Side-chain substitutions in a minibinder against a DUF1836 protein

A surface that mixes oily side chains, charges and exposed backbone asks a binder to cover the nonpolar groups while replacing the water that satisfies the polar ones. The site considered here, formed by helices and loops of a DUF1836 domain-containing protein from Limosilactobacillus, poses this problem to a 76-residue minibinder. All structures and binding outcomes are computational estimates, and none has been measured.

Target sequence: MGIIRRQIRNATQELIMPRYDDLPRLGLYLEQVTRYLNQTFDGLAPLRISTGTVSSYVKRGLVGHSHQRRYDREQLAALIFVAACRRVATFDELRFLLQVQARNHDLAAAYDYFCARLEEDYQYVFGLRPDLAPIGTDDSDEKAALDKLLWMVSCQLYWQSYLDQARQNHNS

Starting binder sequence: MRASEIVEVLSYNVPRRRIRRASFPVWIGIRTRSGEEVVIYARARRRGDRLEAEIVEVPPESLRPLLGLRLTLELR

Backbone model:
């Protein structure tokens, strides 16, 4: 394994996604939502998001409006998904995906699948695990497409990490 | 405001996988003396079968005196 890939692996923390039952049961204010998103993806600078961007997503109808200035677990889960995927999908694509998911009854299961798949993809792509664990037995077109989307998320993050590390090595 | 302004800890969730870290975030639902239910943000460390959590951020201005105070939470 060459020097850059080893440097990335050694600097990479395990990605740990909060599951639906881990999300705060009381609603969060907008600033708290933003902090929650950034703490979830701590160490992944490309995924850092501002309160202004989160506010824009809400105003543009990506998720429902707050209730008494607070966002519930369903809204937070949607925003975590958006924060993860926004570098590889457009706003309109993300809105469509969330609308399709809203027609399903089991948001918690869908969200937890997203978390598990992203964790496995990320750990494998970044070299923290030698193997990619299979998750679920669903053979739907929707799952197949989601698996590809989440794979792109991890690969895009890896490519960015490679470039950042290569620049650091070049400048030293 | 003093620590006595927290009447009840309503909820908190700690992902078991994150507890392996030296410190980690915990989001804690509390009820205040005025009856307000809010979430506060804390940094926690494991101490045996309990967590010591230091309050880092509170959303209402009236709760700023809680910053820096510590709570002991069960690992459940």
């Amino acid at each position: 394994m060459g020097i850059i890939r080893r440097q990335i692996r050694n600097a990479t923390q395990e990605l740990i996604m909060p599951r639906y039952d881990d999300l705060p049961r009381l609603g969060l204010y907008l600033e708290q939502v933003t902090r929650y998103l950034n703490q979830t993806f701590d160490g992944l600078a490309p995924l850092r998001i501002s309160t202004g961007t989160v506010s824009s997503y809400v105003k543009r109808g990506l998720v429902g409006h707050s209730h008494q200035r607070r966002y519930d677990r369903e809204q937070l889960a949607a925003l975590i998904f958006v924060a993860a995927c926004r570098r590889v999908a457009t706003f309109d694509e993300l809105r469509f995906l969330l609308q399709v998911q809203a027609r399903n009854h089991d948001l918690a299961a869908a969200y937890d699948y997203f978390c598990a798949r992203l964790e496995e993809d990320y750990q494998y792509v970044f070299g923290l695990r030698p193997d990619l664990a299979p998750i679920g037995t669903d053979d739907s077109d929707e799952k197949a497409a989601l698996d590809k989307l989440l794979w792109m998320v991890s690969c895009q993050l890896y490519w960015q990490s490679y470039l950042d590390q290569a620049r650091q090595n070049h400048n030293s | 405001m003093r620590a006595s302004e927290i009447v009840e800890v309503l909820s908190y969730n700690v992902p078991r996988r994150r507890i392996r870290r030296a410190s980690f975030p915990v989001w804690i639902g509390i009820r205040t003396r005025s009856g307000e239910e809010v979430v506060i943000y804390a940094r926690a460390r494991r101490r045996g079968d309990r967590l010591e959590a230091e309050i880092v951020e509170v959303p209402p201005e009236s709760l700023r005196p809680l910053l820096g105070l510590r709570l002991t939470l069960e690992l459940r």

Each trial is compared with the parent sequence, the best design so far, and its substitutions are carried forward only where stated.

Trial 1 makes E37V and E57D, and computed binding goes down. On binder strand 3, valine keeps the packing against target L26 and the backbone hydrogen bond to target R70. On strand 4, the shorter aspartate still forms a salt bridge with target R35. These unchanged contacts do not explain the decline.

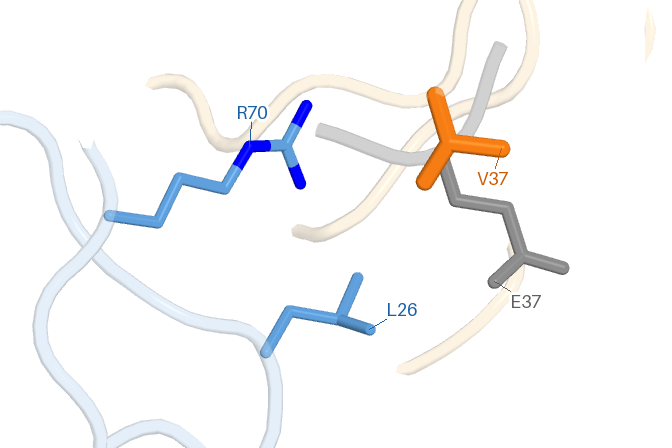
E37V beside target L26 and R70, with the old side chain gray, the new one orange and target residues blue. In every panel, a dashed line is a polar contact in that particular model; the text follows the consensus of the predictions, so the two can differ.

Trial 2 pairs S11G with N13I on strand 1 and is expected to hurt. Isoleucine lies against target D22 and P24 but lacks asparagine's hydrogen bond to the target D21 backbone. Binder W27 loses target P24, and binder P59 loses target Q32. Position 11 has no consistent contact either way, though glycine may loosen the strand.

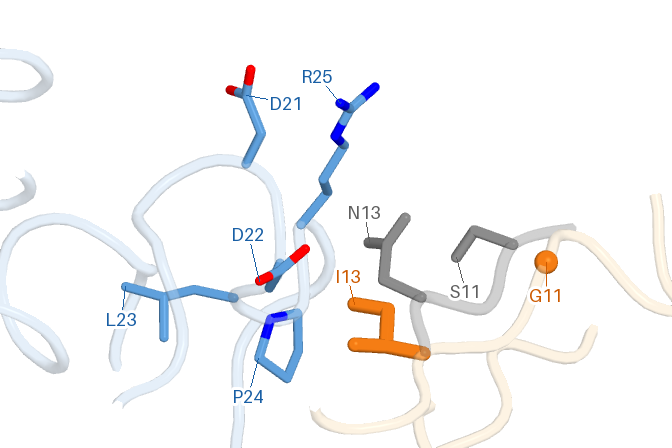
N13I and S11G near target residues D21 through R25.

In trial 3, G29Q and Y41K bring computed binding down. Glutamine on strand 2 makes fuller contact with target L26. Lysine on strand 3 hydrogen-bonds to target Q39 but gives up tyrosine's packing there and against target R35. Binder R17, W27 and E37 also lose packing, which may outweigh the gains.

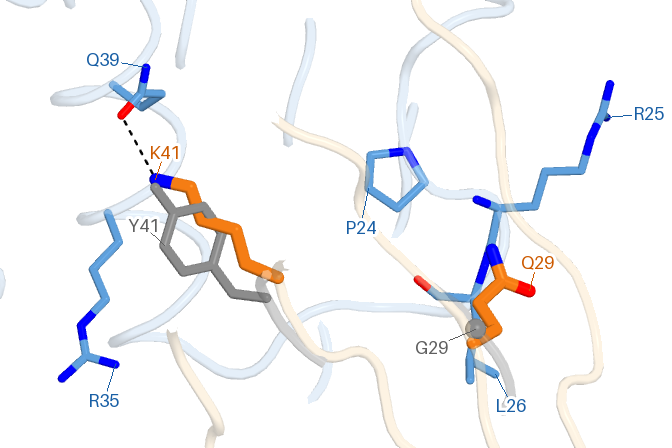
Y41K and G29Q with target L26, R35 and Q39.

Trial 4, E37P alone, is expected to hurt. Contact with target L26 and the backbone bond to target R70 both persist, leaving the cause unclear. Proline and the earlier valine both remove a negative charge, which might matter near an arginine.

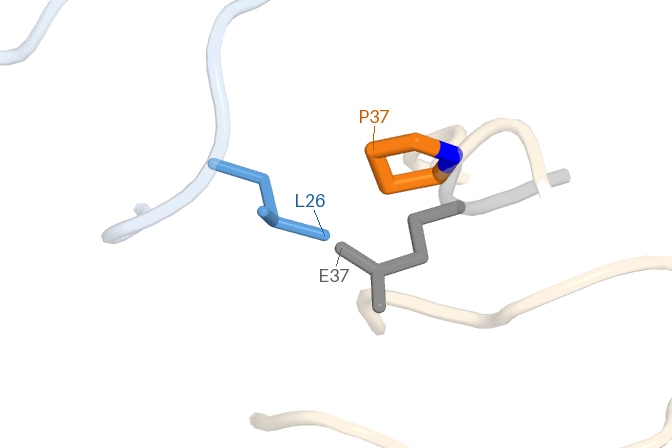
E37P next to target L26.

With R17V and I30W in trial 5, computed binding goes down sharply. R17, in binder helix 1, rests against target I16 and forms a salt bridge with target E119, whereas valine only grazes I16. Position 30 on strand 2 stays at the margin of target L26. Contacts around the helix rearrange, suggesting a lost anchor, although the substitutions are not separated.

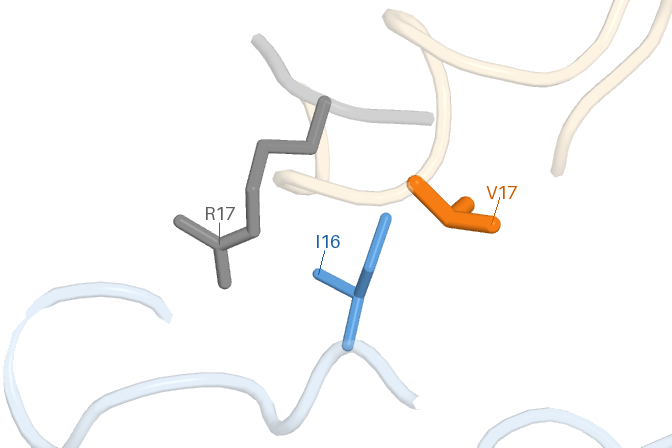
R17V near target I16, with the old binder laid onto the new pose.

Trial 6 combines W27D with V39Q and is expected to hurt. W27 on strand 2 spans target P24, L28, Q32, R35, Y36 and Q39, hydrogen-bonding to the last. Aspartate retains packing only with P24 and Y36, and gains a salt bridge to R35. The strand 3 glutamine keeps valine's contacts and adds target P24, so losing the broad indole ring is the likelier cost.

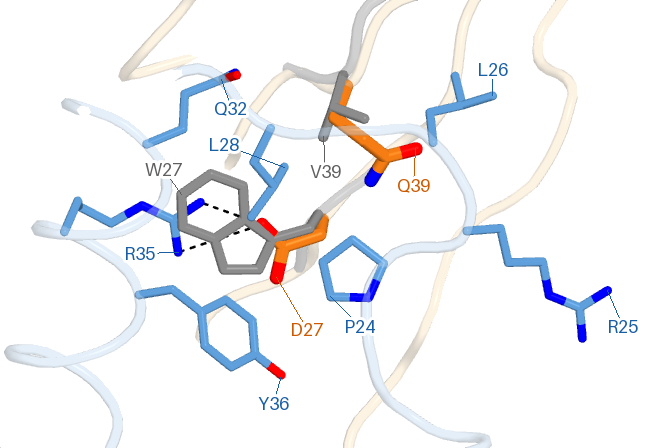
W27D and V39Q among target P24, L26, L28, Q32, R35 and Y36.

Trial 7 introduces R21I and V39F, and computed binding goes far down. In the parent sequence, loop residue R21 only brushes the target, while V39 sits against target L26 and L28 with a backbone hydrogen bond to target Q32. Phenylalanine may be too bulky there, but the variant cannot be placed reliably enough to tell.

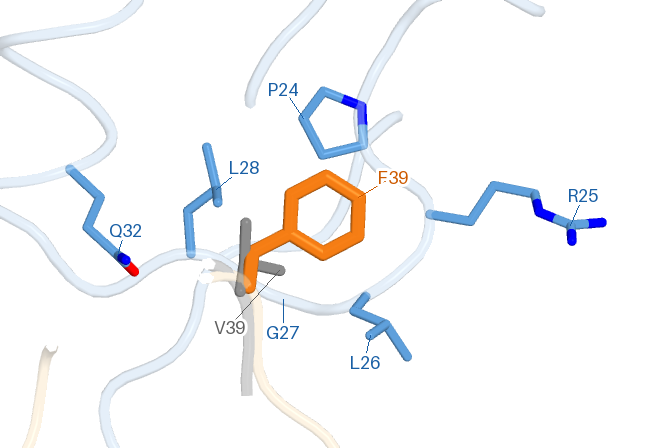
V39F with target L26, L28 and Q32.

R20D and A22P, in trial 8, leave computed binding about the same. R20 in helix 1 has only a glancing contact with target E14, which aspartate lacks. Loop position 22 makes no lasting contact with either side chain, so little appears to be at stake.

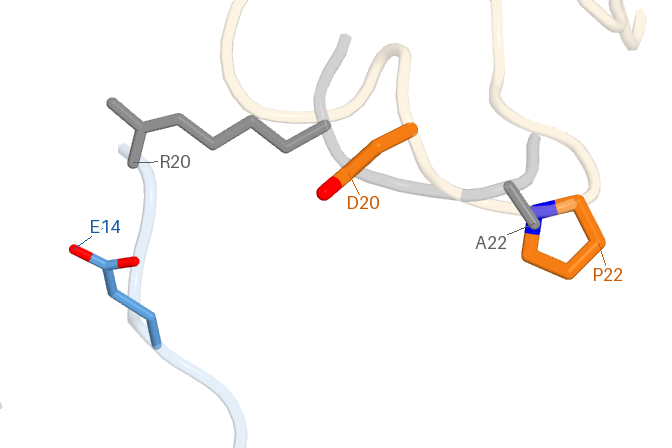
R20D and A22P near target E14.

Trial 9 makes R18I and R21Q, and computed binding is essentially unchanged. R18 in helix 1 lies against target I16 and hydrogen-bonds to its backbone. Isoleucine merely skims that residue, and position 21 remains peripheral. New packing between binder P15 and target P18 may offset the loss.

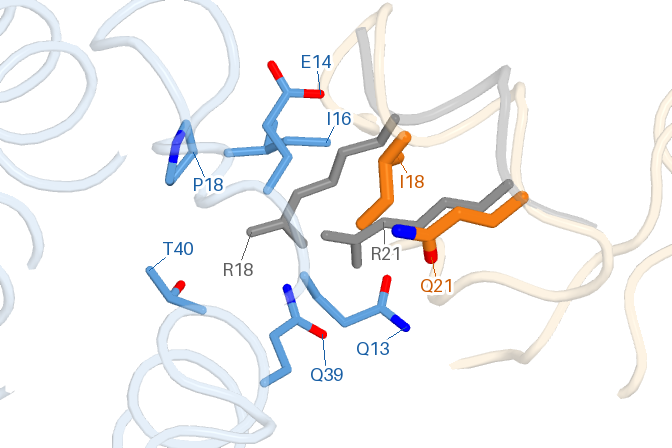
R18I and R21Q with target Q13, E14, I16 and P18.

Trial 10, N13A alone, is expected to help greatly. Alanine gives up asparagine's contacts with target D21 and D22 and settles against target P24. Binder P15 gains target P18, and binder R21 gains target Q13. A small side chain plausibly lets this region seat better, which would fit the lack of benefit when the bulkier isoleucine reaches P24 in trial 2. N13A enters the parent sequence.

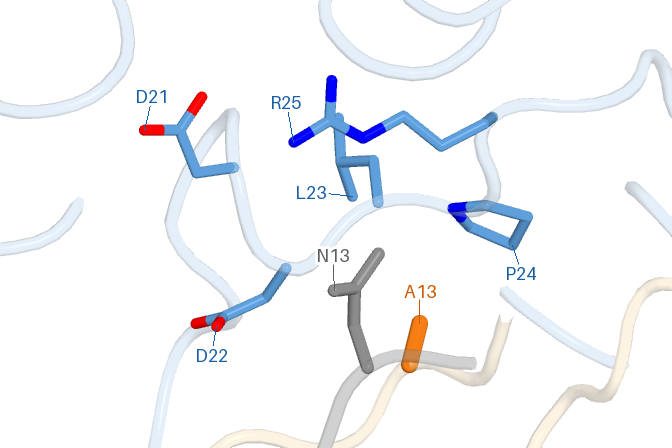
N13A beside target D21, D22 and P24.

In trial 11, R17H and R18L send computed binding steeply down. Histidine keeps target I16 but loses the salt bridge to target E119, and leucine loses the bond to the I16 backbone. Both now contact target Q39, while binder P15 and R21 lose their packing, suggesting that helix 1 has shifted.

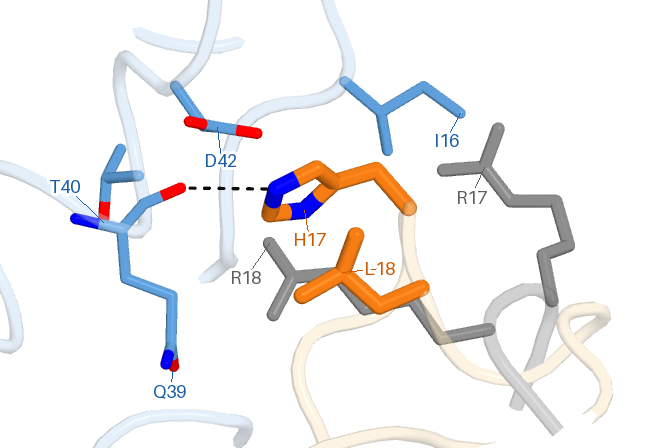
R17H and R18L with target I16 and Q39, the old binder laid onto the new pose.

Trial 12 makes only R18Y, which is expected to hurt badly. Tyrosine leaves target I16 to lie against target Q39 and hydrogen-bond to target D42, and binder P15 loses target P18 and D22. Since isoleucine is tolerated in trial 9, on an earlier parent sequence, the cost may reflect this rearrangement more than the missing arginine itself.

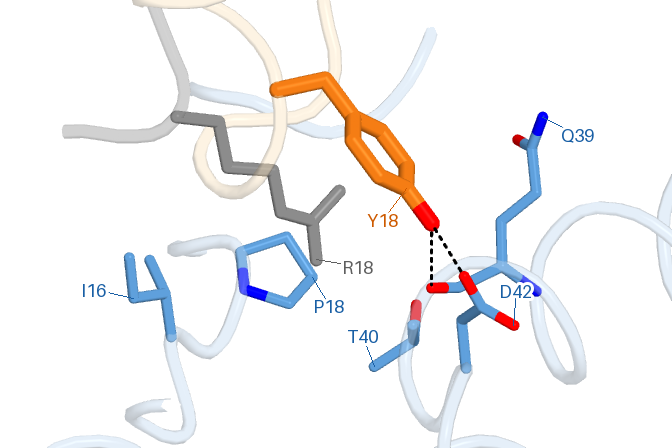
R18Y among target I16, P18, Q39 and D42.

With R20S and I30K in trial 13, computed binding goes down by a wide margin. In the current parent sequence, R20 forms a salt bridge with target E14 that serine cannot make. I30 hardly reaches target L26, so lysine might instead disturb the binder's fold. The variant yields no dependable structure of the complex to distinguish these possibilities.

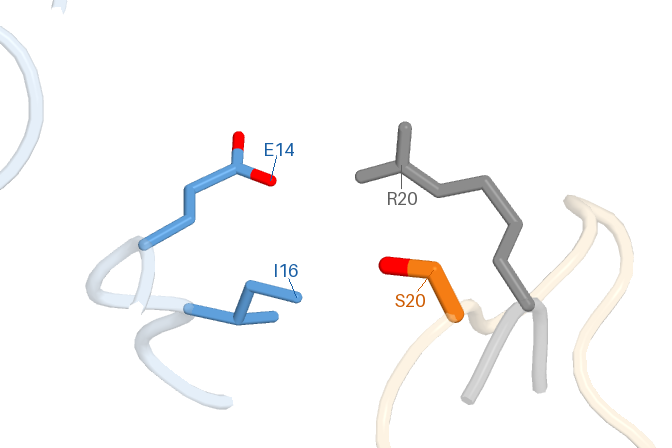
R20S near target E14 and I16, with the variant laid onto the earlier design's pose.

Trial 14, the charge reversal R17D, is expected to hurt severely. Packing against target I16 and the salt bridge to target E119 disappear, and aspartate sits near the similarly charged target E14. Binder P15 and R21 also lose packing. Arginine's reach and charge appear to suit this spot despite nearby target R19 and R129.

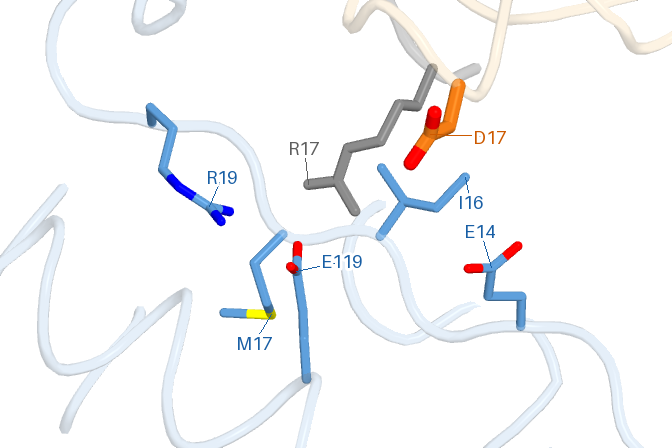
R17D with target E14, I16, R19 and E119.

Trial 15 introduces M1N and S11E, and computed binding goes up. Where serine scarcely meets target R25, glutamate lies along it and hydrogen-bonds to the backbone of target R25 and L26. A carboxylate suits a loop's exposed amide groups, and position 1 has no steady contact before or after, so S11E is the likelier contributor. Both join the parent sequence.

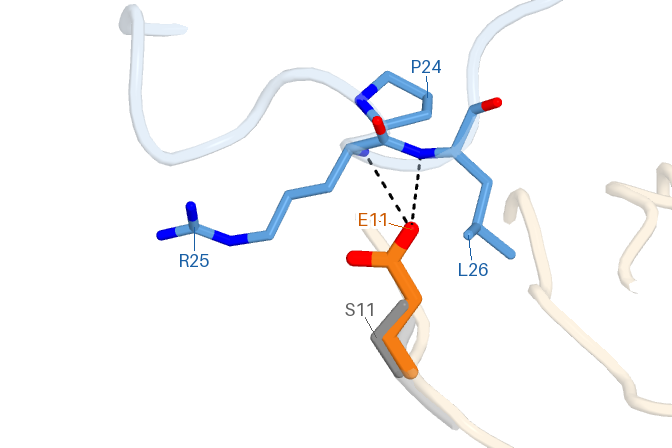
S11E beside target P24, R25 and L26.

Y41H and P60H, in trial 16, are together expected to help. H41 preserves tyrosine's packing against target R35 and Q39 and the hydrogen bond it now makes to Q39. Loop residue H60 packs against and hydrogen-bonds to target Y29, where proline has no consistent contact. Binder E11 also gains a salt bridge with target R25. These additions may explain the gain, and both substitutions are kept.

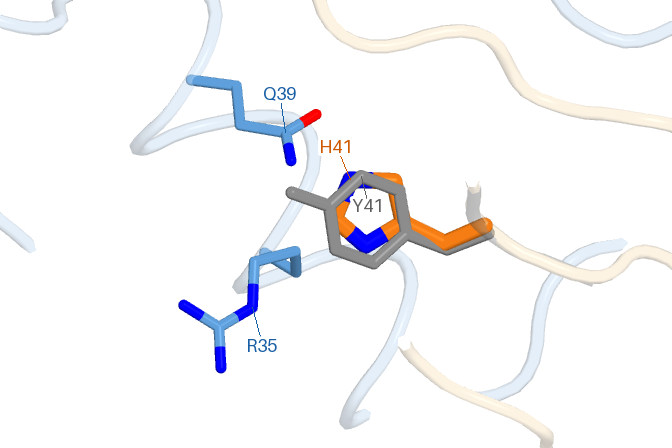
Y41H with target R35 and Q39.

Trial 17 makes R20E and H60L, and computed binding stays about level. The salt bridge from position 20 to target E14 is lost, and leucine only grazes target Y29. Binder R17 now pairs with target E14 and binder P59 meets target Q32, which may compensate.

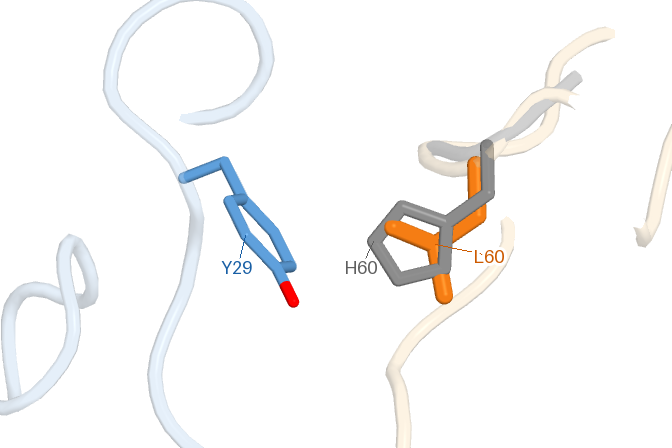
H60L next to target Y29.

In trial 18, R17W and W27H take computed binding far down. Tryptophan at 17 holds neither target I16 nor E119. The smaller ring at 27 retains only target Y36 and the hydrogen bond to target Q39. Binder A13 slips from target P24 to D22, and binder P15 loses its packing. Either substitution could account for much of the damage.

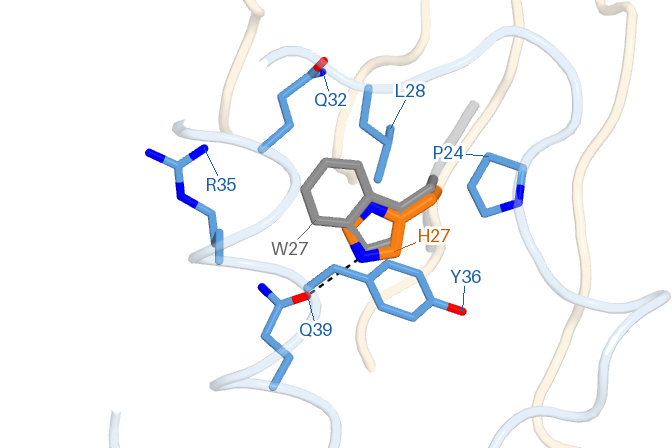
W27H among target P24, L28, Q32, R35, Y36 and Q39.

The best design carries M1N, S11E, N13A, Y41H and P60H. Its interface is modelled with confidence, and its predicted binding is far better than that of the starting design.

Final binder sequence: NRASEIVEVLEYAVPRRRIRRASFPVWIGIRTRSGEEVVIHARARRRGDRLEAEIVEVPHESLRPLLGLRLTLELR

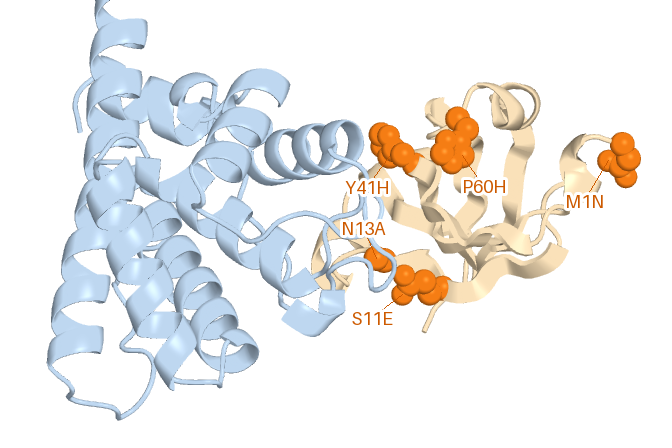
The whole final complex, with the target pale blue, the binder pale orange and side chains that differ from the start as orange spheres.

Against this target, the predictions most clearly favor a small alanine at binder position 13, beside target P24, and a long, positive arginine at 17, reaching target I16 and E119. With less certainty, because the evidence comes from paired substitutions, they favor a broad tryptophan at 27, a compact valine at 39 against target L26 and L28, and a hydrogen-bonding ring at 41 beside target R35 and Q39. Glutamate at 11 appears to suit the backbone of the target loop around R25. Histidine at 60 and arginine at 20 add contacts that seem replaceable when neighbors compensate.

The predictions disfavor an acid at binder position 17, tyrosine in place of R18 and proline in place of E37, and they suggest caution with bulk at 39 or replacement of I30. More generally, they favor new contacts that preserve the existing interface over those gained by displacing helix 1 or reducing the packing around W27.